# Fitting a nanobody to the surface of nicotinamidase

How do you hold on to a surface that is part greasy and part polar? Our site on nicotinamidase mixes prolines, alanines and other nonpolar residues with charged side chains and exposed backbone. A binder has to cover the former while compensating the latter for any water it displaces.

Here is the target: MSDSPVPAPIPGAGPSPGAGLTPSSTPSSTPSSTPSRPAGRRRALIIVDVQNDFCEGGSLAVAGGAAVAASIADHVEDHAGDYDAVVATADWHVDPGGHFSPSPDFVDSWPVHCVADTSGSAFHPALAPALGSVQAVFRKGEHAAAYSGFEGRSTDAEQATLAAWLEERGVSQVDVVGIATDHCVRATALDARREGLETTVLLDLTAGVARTTTDAALRQLGGAGVRLTGAPRLAD

And here is the starting nanobody: QVQLVESGGGLVQAGGSLRLSCAASGFTFSSFVLAWYRQAPGKEREWVAAIGADGDYTKYADSVKGRFTISRDNAKNTVYLQMNSLKPEDTAVYYCYVLRDSPYWGQGTQVTVSA

Residues are numbered sequentially along each chain, without an antibody numbering scheme. Every structure and binding outcome here is computed by a model, and none is measured.

At the start, the binder's CDR1 lies against target W92, D117, T118, A122 and P125, and CDR2 covers target H124 to A126. CDR3 reaches from target F123 and L131 to R139 and T155, while framework residues meet target A128, P129 and G132. We compare each mutant with the best design so far.

## 1. G52N

We begin in CDR2, where G52 just grazes target P125. The asparagine mutant ranks lower, and we keep the glycine. The model cannot place this complex with confidence, so we have no new contacts to read. Perhaps a side chain crowds the proline, or the loop needs glycine's flexibility.

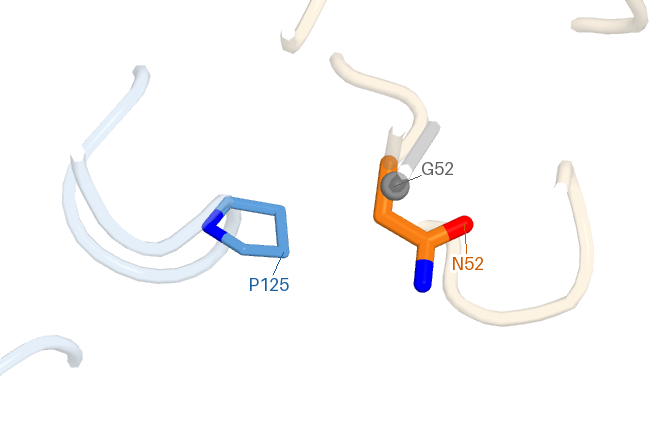
G52N near target P125, with the old side chain in gray, the new one in orange and target residues in blue. Only one of the repeated predictions is pictured each time, with dashes for its possible hydrogen bonds; the text follows the consensus of the predictions, so the two can differ.

## 2. V33M and A50Y

V33 in CDR1 rests on target P125, and A50 in CDR2 brushes P125 and A128. With both enlarged, the nanobody is predicted to bind far worse, and we drop the pair. Again there is no reliable pose. Crowding around P125 is plausible, but we cannot blame either mutation individually.

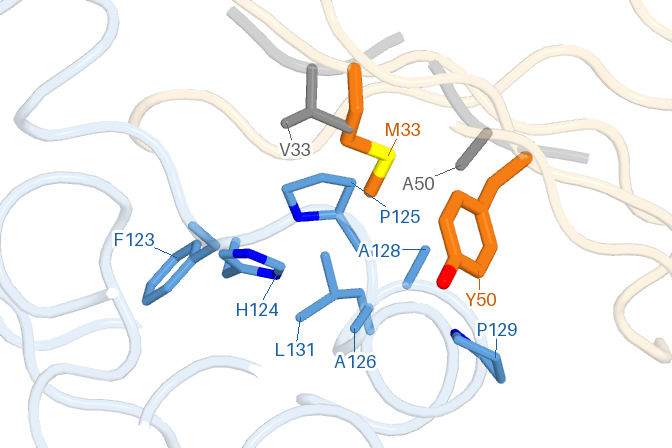
V33M and A50Y beside target P125, A128 and their neighbors.

## 3. T28K and D101H

T28 in CDR1 makes glancing contact with target D117, while D101 in CDR3 hydrogen-bonds through its backbone to target T155. This mutant ranks lower and is set aside. Its pose is uncertain, so we cannot say whether the added lysine, the replaced aspartate or both are responsible.

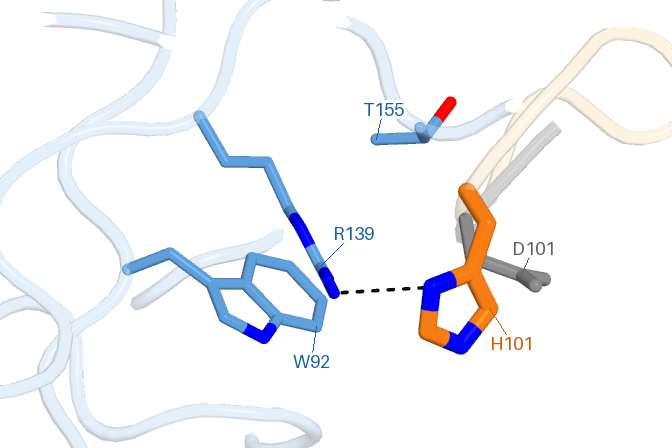
D101H with target W92, R139 and T155.

## 4. A53L and Y97K

A53 in CDR2 only skims target S119. Y97 in CDR3 lies against target L131 and G132 and hydrogen-bonds to the L131 backbone. The ranking hardly moves, so we stay with the starting design.

L53 still only skims S119, and K97 finds no lasting partner. The pose shifts: binder F32 leaves target W92, and binder L99 trades target F123 and V137 for A128. Binder D101 gains a salt bridge to target R139. These losses and gains may cancel.

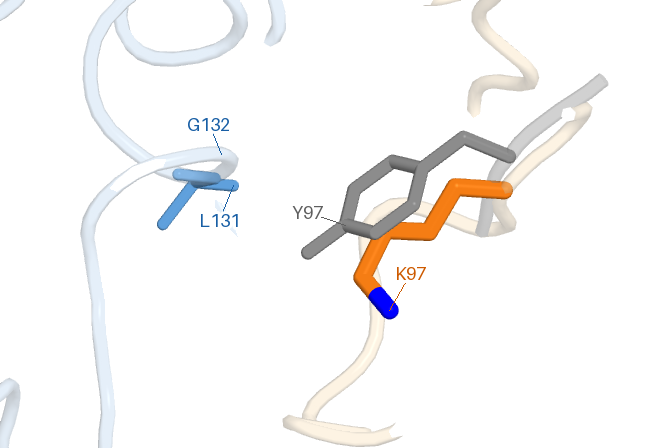
Y97K beside target L131 and G132.

## 5. T28P and Y104Q

We return to T28, at the fringe of target D117, and also change CDR3's Y104, which has no stable contact with the target. This pair is predicted to bind far better and becomes the best design so far.

P28 now sits against D117, while Q104 remains unengaged. Elsewhere, binder Y37 gains a hydrogen bond to the target P129 backbone, and binder D101 forms a salt bridge with target R139. Proline may stiffen CDR1, and glutamine may let CDR3 settle differently, but we cannot divide the credit.

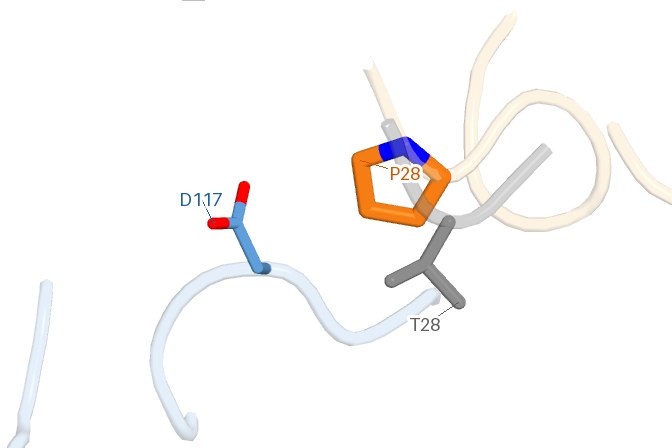
T28P next to target D117.

## 6. D101Y

Binder D101 now has both its salt bridge to target R139 and its backbone bond to T155. Tyrosine here ranks lower, so aspartate stays. Y101 keeps the backbone bond, leans on R139 and hydrogen-bonds to target D117. Those additions apparently do not make up for replacing an acid beside the arginine with a bulky ring.

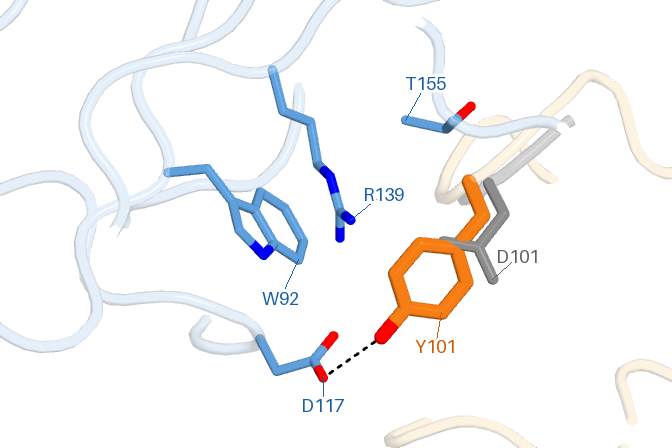
D101Y among target W92, D117, R139 and T155.

## 7. R100Y

Next door in CDR3, R100 forms a salt bridge with target D117 and a backbone hydrogen bond to target R139. The tyrosine mutant is predicted to bind better, and we carry it forward.

Y100 retains the backbone bond, hydrogen-bonds to D117 and packs against both D117 and target W92. Binder F32 gains contact with target A122, and binder P103 with target Q135, although D101 loses its salt bridge. Tyrosine probably suits this spot because it offers a broad surface and a polar partner without burying a charge.

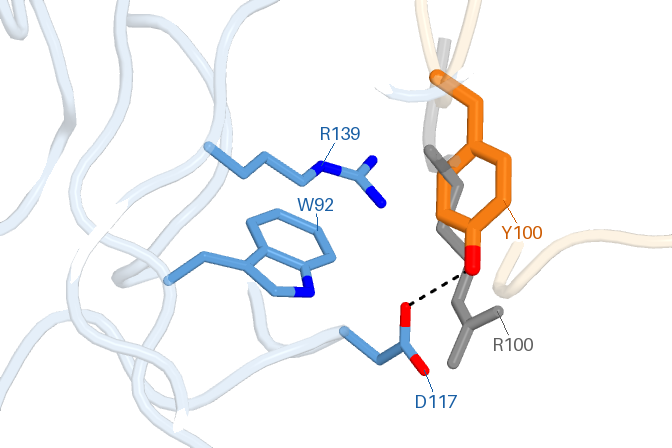
R100Y with target W92, D117 and R139.

## 8. F32W

In CDR1, F32 nestles against target W92 and A122. Tryptophan ranks higher, giving us a new best design so far. W32 keeps both contacts and also reaches target D117, which suggests that the larger ring fills available space.

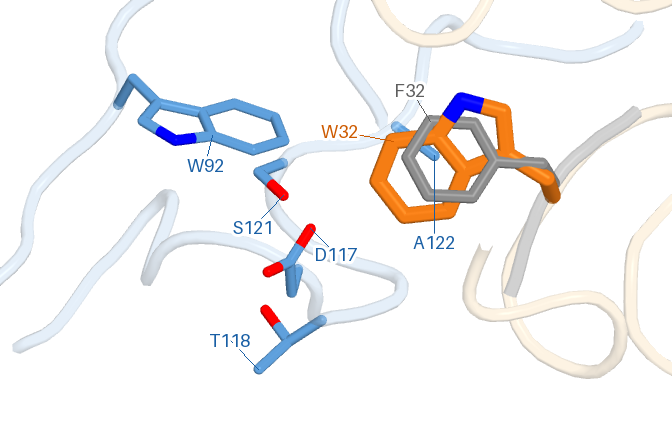
F32W near target W92, D117 and A122.

## 9. L99Y

CDR3's L99 sits in a hydrophobic cluster of target F123, L131, V134 and V137. Predicted binding is worse with tyrosine, so we retain leucine.

The pose shifts, and Y99 lies on V134, A136 and V137, hydrogen-bonding to the V137 backbone but leaving F123 and L131. Binder Y100 also loses target W92, and binder P103 loses target Q135. The longer, polar-tipped ring seems a poor match for the space that leucine fills.

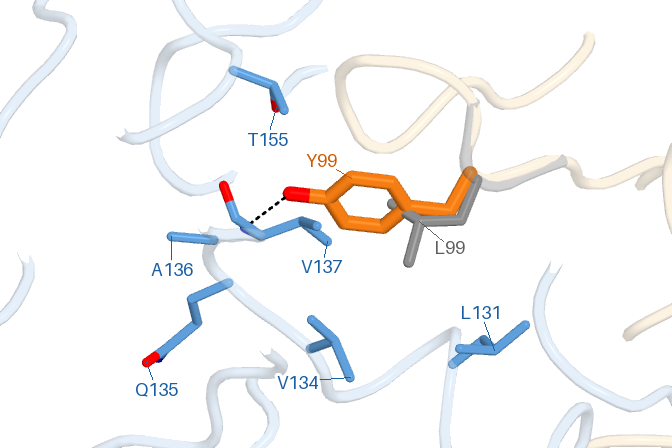
L99Y near target L131, V134, A136 and V137, with the old binder superimposed on the new pose.

## 10. Y57F

Y57 in CDR2 covers target P125 and A126. Removing its hydroxyl leaves the ranking essentially unchanged, and tyrosine stays. Despite a shift in pose, F57 covers the same residues, so the ring probably does the work.

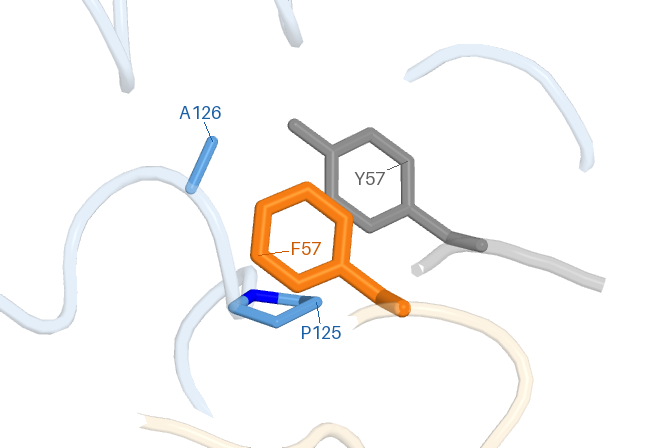
Y57F against target P125 and A126.

## 11. Y100W

Binder Y100 currently touches target W92 and hydrogen-bonds to D117 and, through its backbone, to R139. Tryptophan ranks about the same and is not adopted. W100 keeps both hydrogen bonds but loses the W92 contact, while binder K59 gains a bond to the target A126 backbone. Either aromatic hydrogen-bond donor appears workable here.

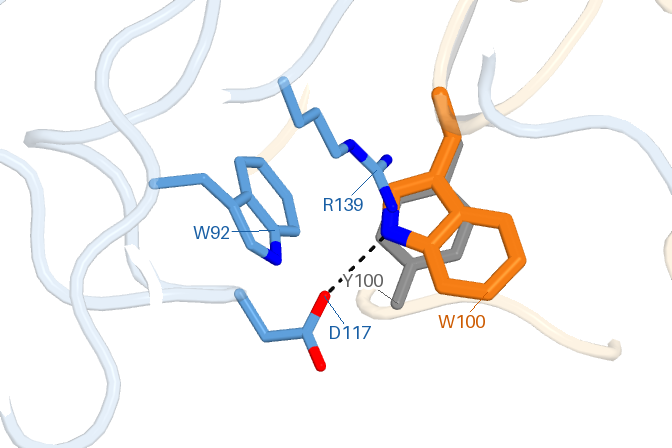
Y100W with target W92, D117 and R139.

## 12. S31N

S31 in CDR1 rests against target T118 and S119. With asparagine, the nanobody is predicted to bind about as well, and we keep serine. N31 preserves those contacts and adds a hydrogen bond to the target D117 backbone. That bond may merely replace one with water.

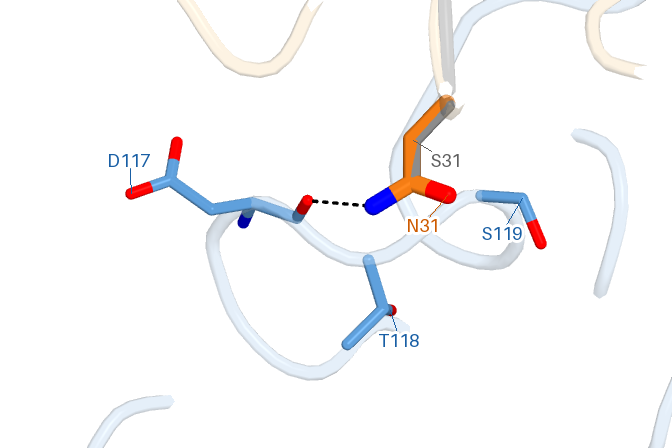
S31N beside target D117, T118 and S119.

## 13. P28K

Binder P28 lies against the acidic target D117. Lysine in its place ranks lower, so proline remains. K28 touches D117 but forms no salt bridge. The pose shifts, separating binder W32 from D117 and binder Y100 from target W92. This fits the idea that proline's rigidity helps position the aromatic rings.

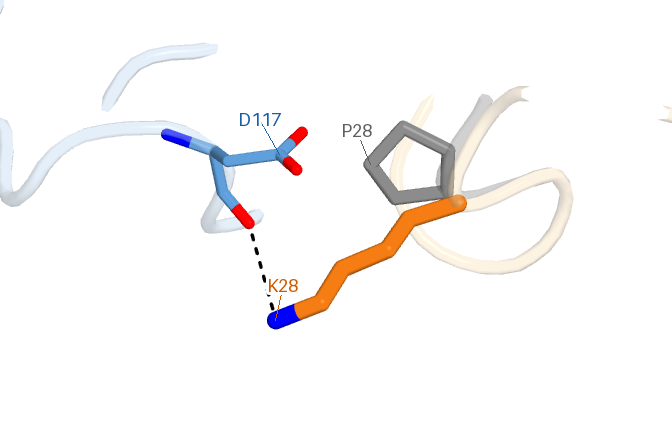
P28K near target D117, with the old binder overlaid on the new pose.

## 14. D101E

Binder D101 now holds only its backbone bond to target T155. Lengthening it to glutamate makes little difference to the ranking, and we keep aspartate. The pose shifts, and E101 preserves the bond and packs against T155, without bridging to target R139. The two acids seem interchangeable.

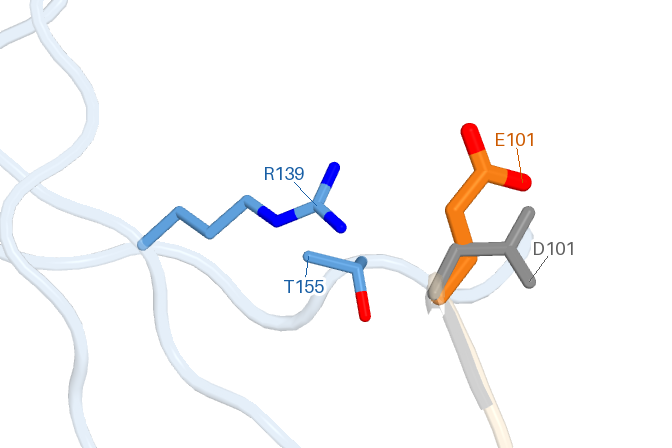
D101E near target R139 and T155.

## What this target wants

The best design overall carries T28P, F32W, R100Y and Y104Q. It is predicted to bind far better than the start, with a confidently modelled interface.

Here is its sequence: QVQLVESGGGLVQAGGSLRLSCAASGFPFSSWVLAWYRQAPGKEREWVAAIGADGDYTKYADSVKGRFTISRDNAKNTVYLQMNSLKPEDTAVYYCYVLYDSPQWGQGTQVTVSA

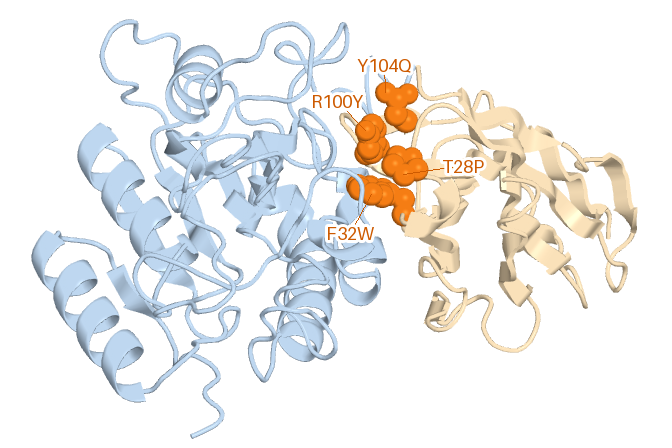
The whole final complex, with the target in pale blue, the binder in pale orange and side chains that differ from the start as orange spheres.

The predictions favor aromatic rings around target W92 and D117: tryptophan at binder position 32, and tyrosine or tryptophan at 100. Nearby, they favor proline at 28, which arrived together with glutamine at 104, and accept serine or asparagine at 31.

They also favor leucine at 99 for the target's hydrophobic cluster, either tyrosine or phenylalanine at 57 over target P125 and A126, and an acid at 101, even without a lasting salt bridge. Binder Y37, W47, Y97 and W105 cover the stretch from target A128 to G132, though none was tested alone.

What should we avoid? The predictions argue against lysine at 28, tyrosine at 99 or 101, and added bulk near target P125, whether asparagine at 52 or methionine and tyrosine together at 33 and 50. On this surface, a new hydrogen bond is not enough by itself, and the model seems to reward side chains that fit while leaving their neighbors' packing intact.